Side-chain swaps in a minibinder against a Magnetofaba protein

A glutamate sits just ahead of three consecutive valines on our target, the putative nitrogen fixation-like protein from Magnetofaba australis. A three-helix minibinder is modelled against this stretch and its surroundings.

Target sequence: MIFLTESRYTPQERKSMKVAITSQNRKSVTQHAGKCRNYWLYTVEAGVVVNKELLELPMGQAFHDWPHGQPHPIDGVDLYITASVGQGLRNRLAQNGTHVVITEQTDLELALEEGLASLAAE

Starting binder: SFPRFYFESLWREFLRAVERGASRKELRKMLKELIDAVERIRRVIEKGVPIYSEEELRELKRLFEEYERRLEEEIRRYL

Predicted starting complex, target first:
Amino acid sequence: MIFLTESRYTPQERKSMKVAITSQNRKSVTQHAGKCRNYWLYTVEAGVVVNKELLELPMGQAFHDWPHGQPHPIDGVDLYITASVGQGLRNRLAQNGTHVVITEQTDLELALEEGLASLAAE
Amino acid sequence: SFPRFYFESLWREFLRAVERGASRKELRKMLKELIDAVERIRRVIEKGVPIYSEEELRELKRLFEEYERRLEEEIRRYL
Repeated sequence: MIFLTESRYTPQERKSMKVAITSQNRKSVTQHAGKCRNYWLYTVEAGVVVNKELLELPMGQAFHDWPHGQPHPIDGVDLYITASVGQGLRNRLAQNGTHVVITEQTDLELALEEGLASLAAE
Repeated sequence: SFPRFYFESLWREFLRAVERGASRKELRKMLKELIDAVERIRRVIEKGVPIYSEEELRELKRLFEEYERRLEEEIRRYL
């Protein structure tokens, strides 16, 4: 096959999707999203994870403690995955157009797949 | 794996559109999305993104080869 690589095909403009998973312990999906300060952030492009990084917020910077009306580091994510979330944060995420997934998966990779599949099925 | 799920979902929608007689413009748009998905797989393979194990990279290579082959026919037909 000669070549999806370049000259004959103009790739569509790439759209990154940002995914956040609450992970206070940095190892699994955790509960109480509004109290969570640590997130695994994924960048997904056309169905493929192209970056993964840990976001660690200082004490006092969880959403529960965040100043009202101020931008929060998670405001820009497209998909937000957690084991549980309070109504205040859920409302903020909905206002941002963020798709929220509540999962019973504790494994981060399984939760990521669940959330991505949920969003793709819409 | 999610790359396979993502591509197969788009592929299914493309085949349904062909069956329904969708316009050539619509089919080209869908095909470009499929091409973008395969190109993403290729770039991850070439870049060696550290989040994938060797086993996962081998699977991605297999997916790339399969999907590239499928798309070659449709590219000739519609693009």

Every structure and every change in binding here is computed, and none is measured. Each mutant is made from, and compared with, the current lead, initially the starting binder. Residues belong to the binder unless marked as the target's.

1. Q: Lys32, on helix 2, grazes target Gln12. Would K32R likely compromise the binder's hold? A: Unlikely; the predicted hold stays about the same, and the swap is not kept. Arg32 rests against target Tyr9, but this contact, with the charge unchanged, apparently adds little.

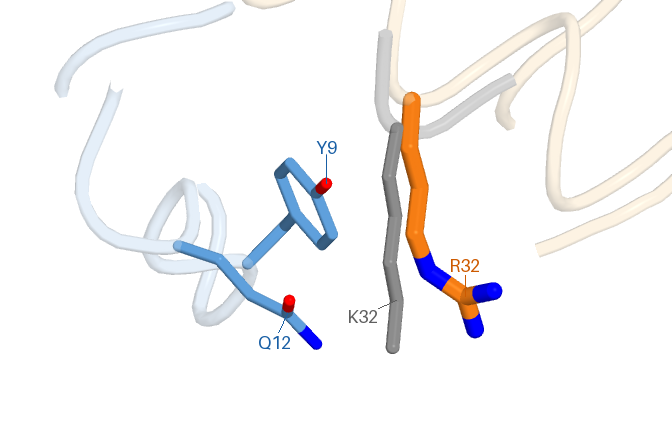
K32R near target Tyr9 and Gln12, with the old side chain gray, the new one orange and target residues blue. In every panel, a dashed line is a polar contact in that particular model; the text goes by what most predictions agree on, which may be fewer bonds.

2. Q: Along helix 2, Lys32 brushes target Gln12, Asp36 brushes target Gln12, Arg14 and Ala46, and Arg42 just reaches target Thr5. Does K32Y+D36N+R42S improve binding? A: No, predicted binding is worse, with no reliable placement of the binder. Three charges vanish together, so none can be singled out.

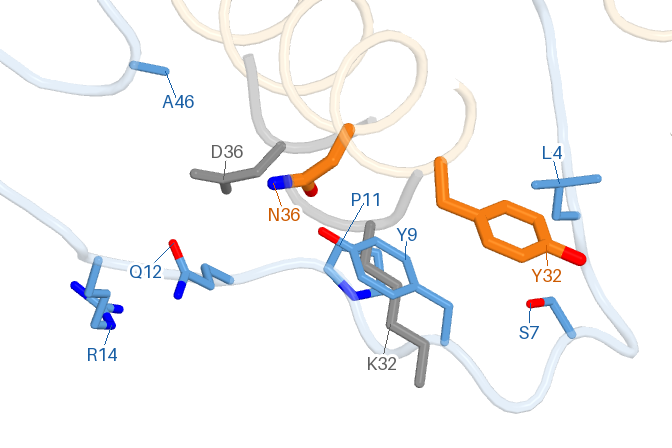
D36N and K32Y with target Tyr9, Gln12, Arg14 and Ala46.

3. Q: Arg40 on helix 2 forms a salt bridge with target Glu45 and meets target Ala46 and Val48. Val44 also meets that valine, while Ser1 and Lys32 make only glancing contacts. Does S1D+K32N+R40D+V44M bind less or more avidly? A: Less avidly, by prediction, and its position is uncertain. Asp40 may repel target Glu45, though the other swaps could contribute.

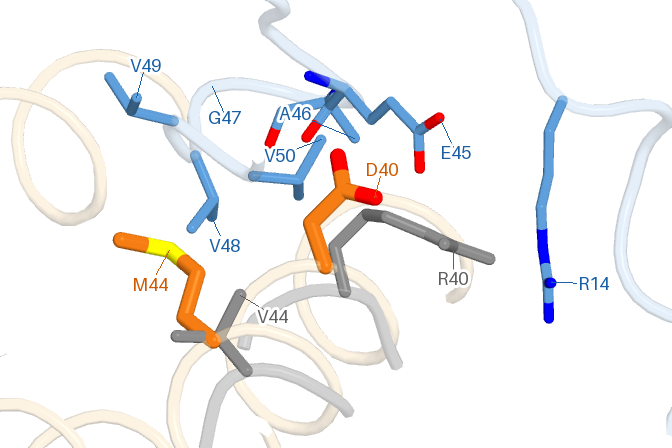
R40D and V44M overlaid on the lead's pose, beside target Arg14, Glu45 and Val48.

4. Q: Phe5 on helix 1 lies against target Ala117. On helix 3, Glu68 meets target Met1, and Leu71 has no lasting target contact. Does F5K+E68M+L71I lose or gain affinity? A: It loses predicted affinity, and no dependable complex emerges. Lysine may suit the nonpolar alanine surface poorly, but that swap is not isolated.

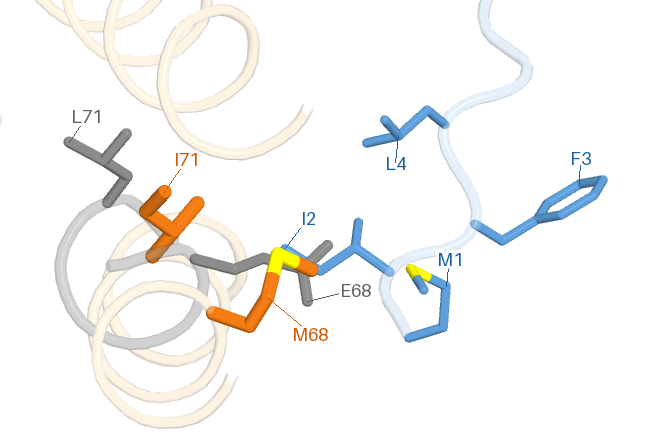
E68M and L71I near target Met1, Ile2, Phe3 and Leu4.

5. Q: On helix 1, Phe2 covers target Gly47 and Leu116, and Phe5 covers target Ala117; Asp36 and Arg42 only skim the target. Would F2L+F5L+D36Q+R42T likely loosen the hold? A: Yes, the modelled hold weakens. Two rings and two charges go at once, and without a trustworthy pose the cause stays open.

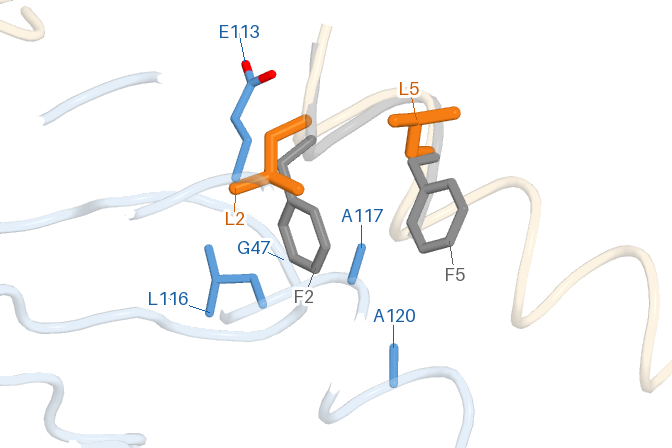
F2L and F5L superimposed on the lead's pose, with target Gly47, Leu116 and Ala117.

6. Q: Lys32, Ile35 and Ala37 on helix 2 touch the target lightly, the last at target Ala46, while Glu68 meets target Met1. Does K32E+I35R+A37F+E68K improve binding? A: No, computed binding worsens, and the arrangement is unresolved. Phenylalanine might crowd target Ala46, or arginine might disturb the helix packing.

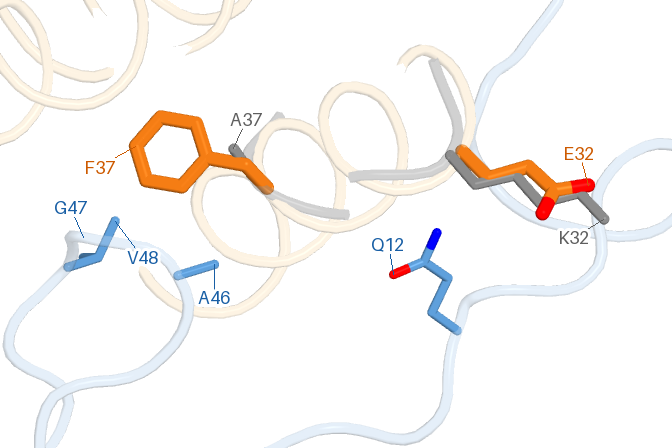
A37F and K32E laid over the lead's pose, near target Gln12 and Ala46.

7. Q: Arg69 on helix 3 makes no consistent contact with the target. Can you tell whether R69Y binds less or more avidly? A: Less avidly, the prediction says, with no convincing placement. The contacts do not explain this loss.

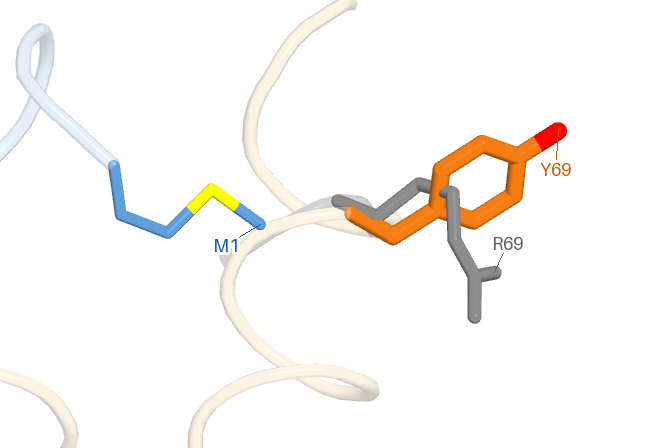
R69Y shown with target Met1.

8. Q: Ile75 on helix 3 leans on target Tyr9. Does I75W lose or gain affinity? A: It is predicted to lose affinity. No reliable pose shows where the tryptophan goes, but its broad ring may not fit the space that isoleucine occupies.

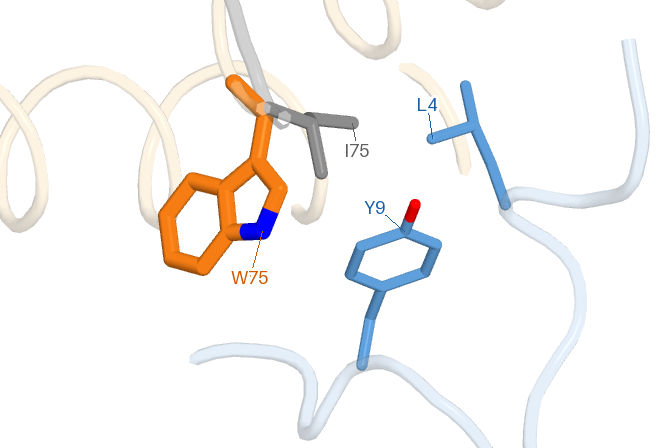
I75W overlaid on the lead's pose, beside target Leu4 and Tyr9.

9. Q: Phe2 lies across target Gly47 and Leu116. Would F2H likely compromise the hold? A: Yes, a weaker hold is expected, and the binder's position becomes doubtful. Histidine keeps a bulky ring while adding polar nitrogens, perhaps a poor combination beside a leucine.

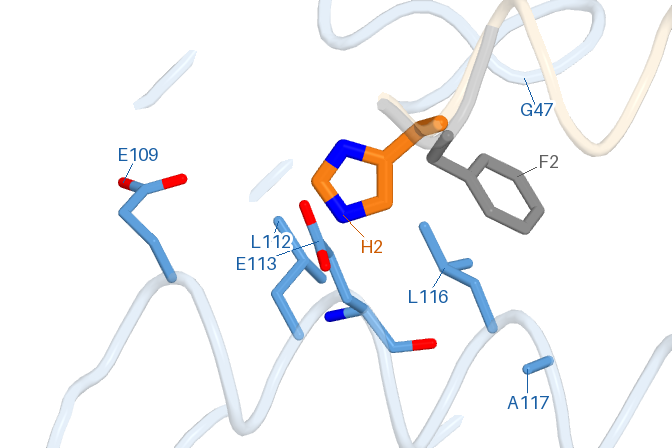
F2H among target Gly47, Glu113, Leu116 and Ala117.

10. Q: Glu68 rests on target Met1. Does E68K alone improve binding? A: No, it is roughly neutral in the prediction, and the lead stands. Lys68 still meets target Met1 and adds target Phe3, suggesting that the sign of the charge matters little here.

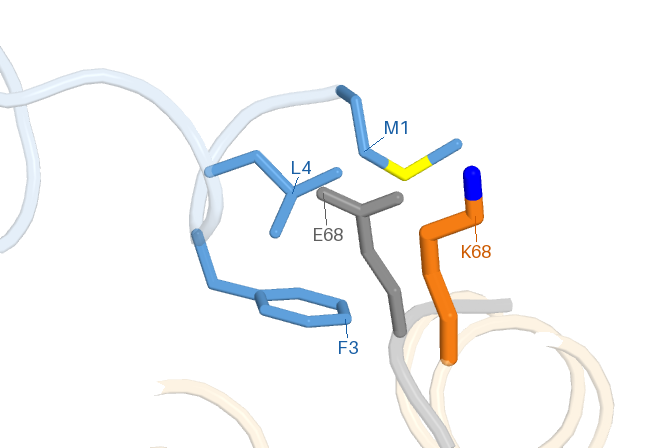
E68K beside target Met1, Phe3 and Leu4.

11. Q: Lys29 on helix 2 has no regular partner on the target. Does K29F bind less or more avidly? A: About equally avidly, as modelled, so it is not retained. Phe29 merely grazes target Gln12, probably burying too little of its ring to matter.

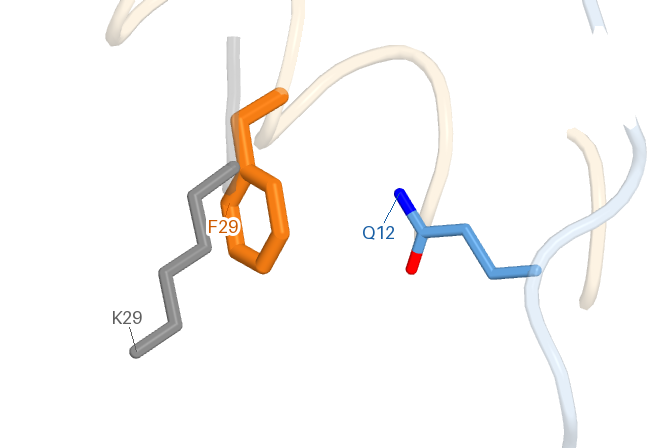
K29F with target Gln12.

12. Q: Pro3 on helix 1 meets target Val48, Glu72 on helix 3 meets target Met1, and Lys29 has no steady partner. Does P3V+K29L+E72A lose or gain affinity? A: Neither appreciably, by prediction, and the lead is unchanged. Val3 keeps the contact with target Val48, while Leu29 and Ala72 make no lasting ones. The Glu72 contact seems dispensable, unless another swap compensates.

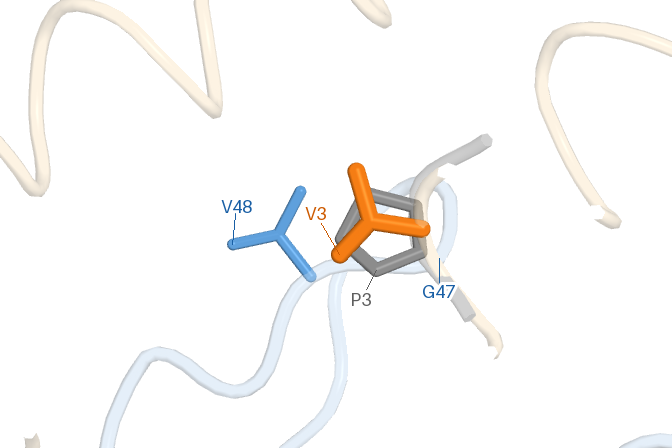
P3V next to target Gly47 and Val48.

13. Q: Consider Pro3 against target Val48 again. Would P3Y likely compromise the hold? A: Yes, the computed hold weakens, with no dependable pose. Since proline and valine are both accommodated, tyrosine may simply be too large.

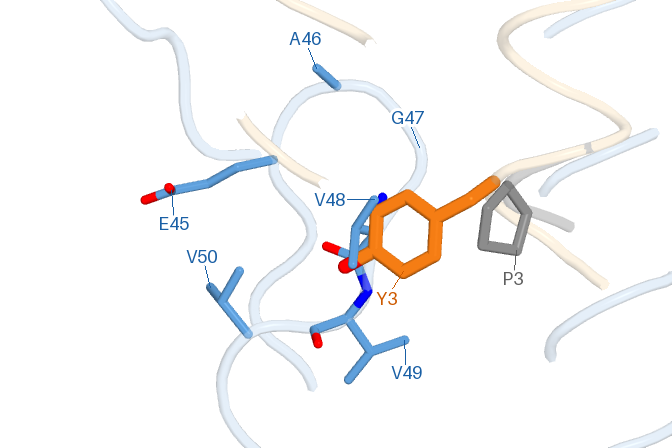
P3Y superimposed on the lead's pose, along target Glu45 to Val50.

14. Q: Ser1 brushes target Glu113, Lys32 brushes target Gln12, and Arg40 pairs with target Glu45. Does S1D+K32N+R40D improve binding? A: No, predicted binding is worse and the placement uncertain. The loss in mutant 3 therefore does not require V44M. Putting aspartates near target glutamates is a plausible cause.

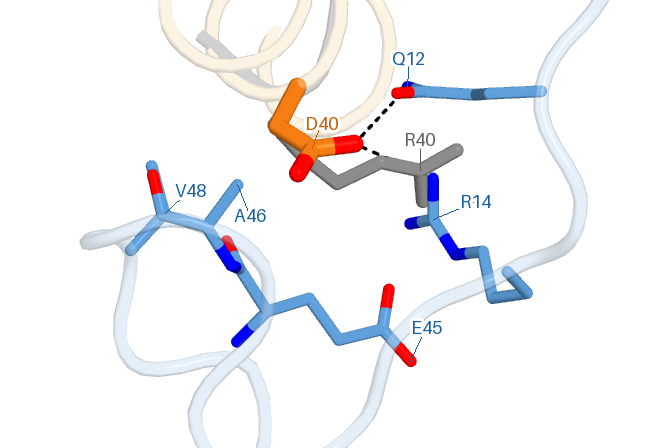
R40D near target Arg14, Glu45, Ala46 and Val48.

15. Q: Arg40 pairs with target Glu45 but also lies near the positive target Arg14. Ala37 skims target Ala46, Lys32 skims target Gln12, and Glu13 on helix 1 has no steady partner. Does E13N+K32F+A37T+R40A bind less or more avidly? A: Far more avidly, by prediction, and it becomes the current lead. Phe32 settles against target Tyr9, Thr37 hydrogen-bonds to the backbone of target Ala46, and Ala40 meets target Val48; Asn13 has no lasting contact. Arg43 takes over the salt bridge to target Glu45, and Asp36 hydrogen-bonds to target Tyr9, although Val44 leaves target Val48. A small, neutral residue at 40 may relieve repulsion and let helix 2 seat better, but the credit belongs to the set.

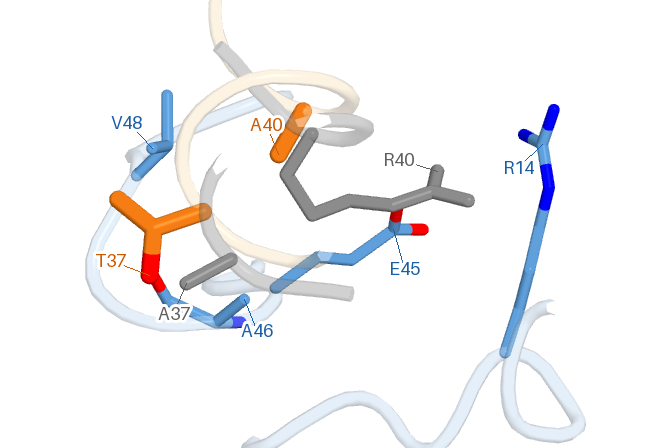
R40A and A37T with target Arg14, Glu45, Ala46 and Val48.

16. Q: Phe2 now touches target Gly47, Glu113, Leu116 and Ala117. Does F2A lose or gain affinity? A: It gains predicted affinity and is carried forward. The backbones of Ala2 and Ser1 hydrogen-bond to target Glu113, Phe5 shifts from target Ala117 to that glutamate, and Tyr6 reaches target Leu116. Val44 and Ile51 give up target Val50 and Lys52, respectively. Removing the ring probably lets the start of helix 1, with its free backbone NH groups, approach the carboxylate.

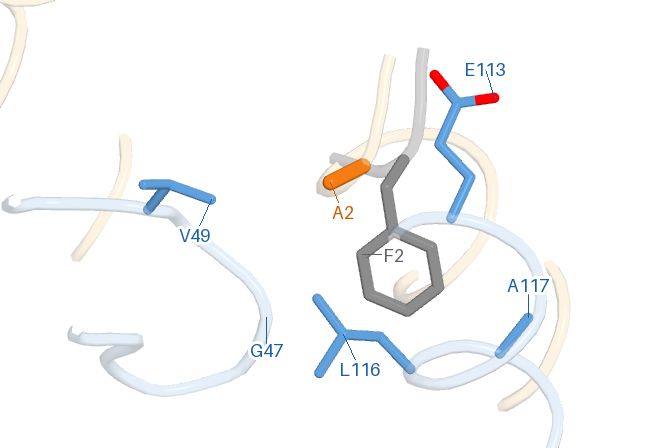
F2A among target Gly47, Glu113, Leu116 and Ala117.

17. Q: Phe32 rests on target Arg8 and Tyr9; Ile35 touches that tyrosine, and Asp36 hydrogen-bonds to it. Ile51, in a loop, lies along target Val49, Val50 and Asn51. Would F32K+I35L+D36F+I51W likely compromise the hold? A: Yes, the predicted hold is far weaker. Lys32 and Leu35 disengage, Phe36 meets target Glu45 and Ala46, and Trp51 adds a hydrogen bond to the backbone of target Val49. The binder shifts and loses its hydrogen bonds to target Glu113. The new contacts apparently cannot repay what is lost there and at target Tyr9.

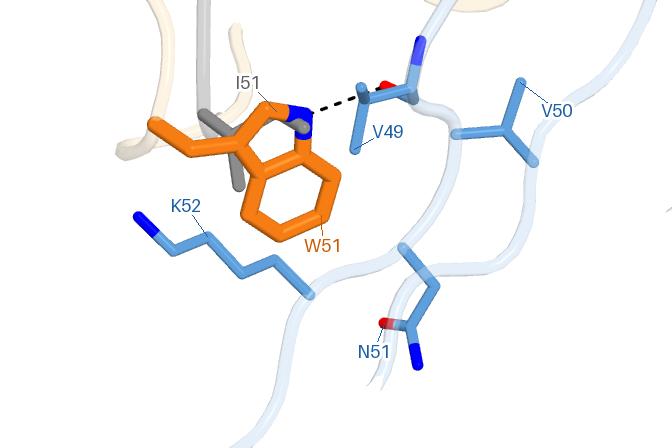
I51W beside target Val49, Val50, Asn51 and Lys52.

18. Q: Ala2 bonds through its backbone to target Glu113, Pro3 meets target Val48, and Leu10 meets target Ala120. Arg43 pairs with target Glu45 while lying against target Arg14. Does A2N+P3F+L10I+R43E improve binding? A: No, modelled binding is far worse. Asn2 adds a hydrogen bond to the backbone of target Gly47 and Phe3 stays on target Val48, but Ile10 scarcely reaches target Ala120, which Ser9 also loses. Glu43 pairs with target Arg14 yet sits near the negative target Glu45. That repulsion, looser helix 1 packing and bulk at position 3 could each contribute.

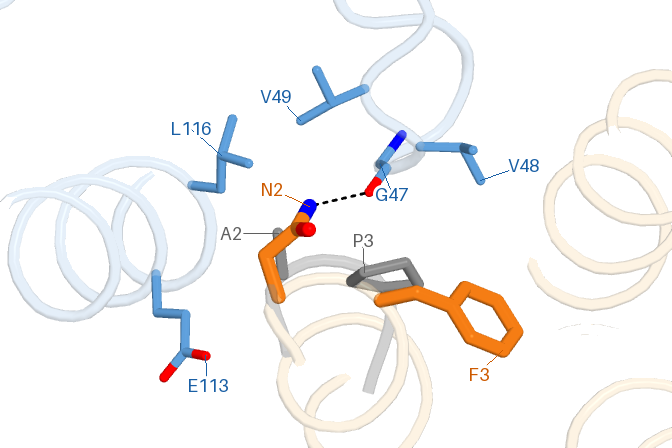
A2N and P3F near target Gly47, Val48 and Glu113.

19. Q: Phe5 leans on target Glu113. Ser9 hydrogen-bonds to the backbone of target Ala117 and touches target Ala120, while Leu57 on helix 3 has no steady target contact. Does F5V+S9V+L57F bind less or more avidly? A: More avidly, as computed, and it takes the lead. Val5 meets target Glu113 and Ala117, and Val9 covers target Ala117, Ala120 and Ala121. Val44 regains target Val48, while Ala2 loses its hydrogen bond. Compact nonpolar side chains plausibly suit this alanine-rich helix, though Phe57, still off the interface, could help indirectly.

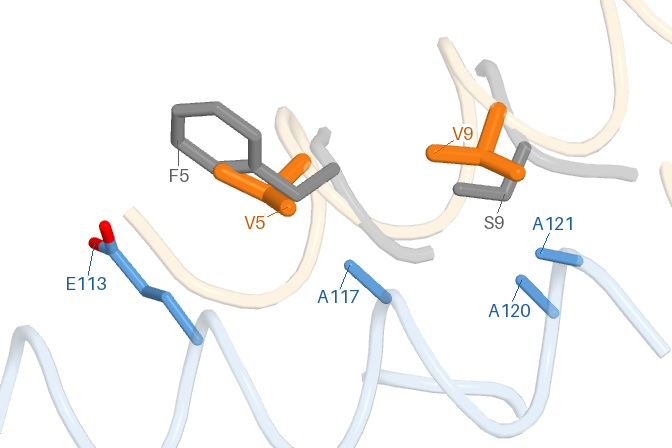
S9V and F5V facing target Glu113, Ala117, Ala120 and Ala121.

Mutant 19 is the best design overall, predicted to bind far better than the start, with a confidently modelled interface. It carries F2A+F5V+S9V+E13N+K32F+A37T+R40A+L57F.

Final sequence: SAPRVYFEVLWRNFLRAVERGASRKELRKMLFELIDTVEAIRRVIEKGVPIYSEEEFRELKRLFEEYERRLEEEIRRYL

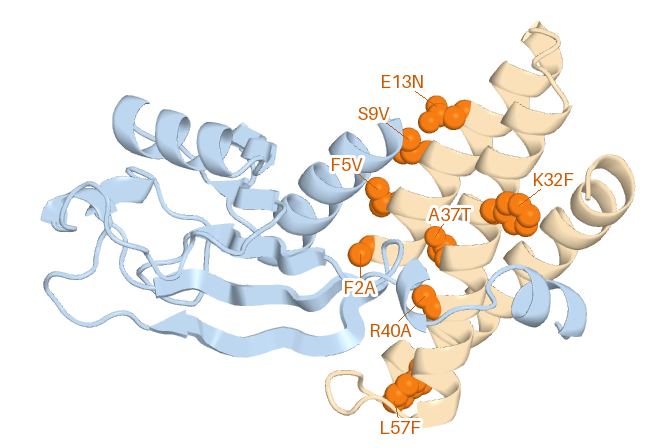
The final complex, with the target pale blue, the binder pale orange and side chains that differ from the start as orange spheres.

What, then, does this target want? Along the target helix from Glu113 to Ala121, the predictions favor a small residue at binder position 2 and a largely nonpolar face of Val5, Tyr6, Val9 and Leu10. Hydrogen bonds flank that face, from the Ser1 backbone to target Glu113 and from Asn13 to the backbone of target Ala120.

Around target Glu45 to Val48, they favor a small hydrogen-bonding Thr37, a small neutral Ala40, a positive Arg43 and a nonpolar Val44, with Asp36 nearby pairing with target Arg8. Ile51 and Tyr52 supply hydrophobic cover for target Val49, the tyrosine also bonding to its backbone. Most of these preferences are inferred from grouped swaps or modelled contacts.

The predictions disfavor histidine at binder position 2, tyrosine at 3 or 69, and tryptophan at 75. They also disfavor combinations that put an acid at 40 or 43, near target Glu45, or strip helix 2 of its contacts with target Arg8 and Tyr9.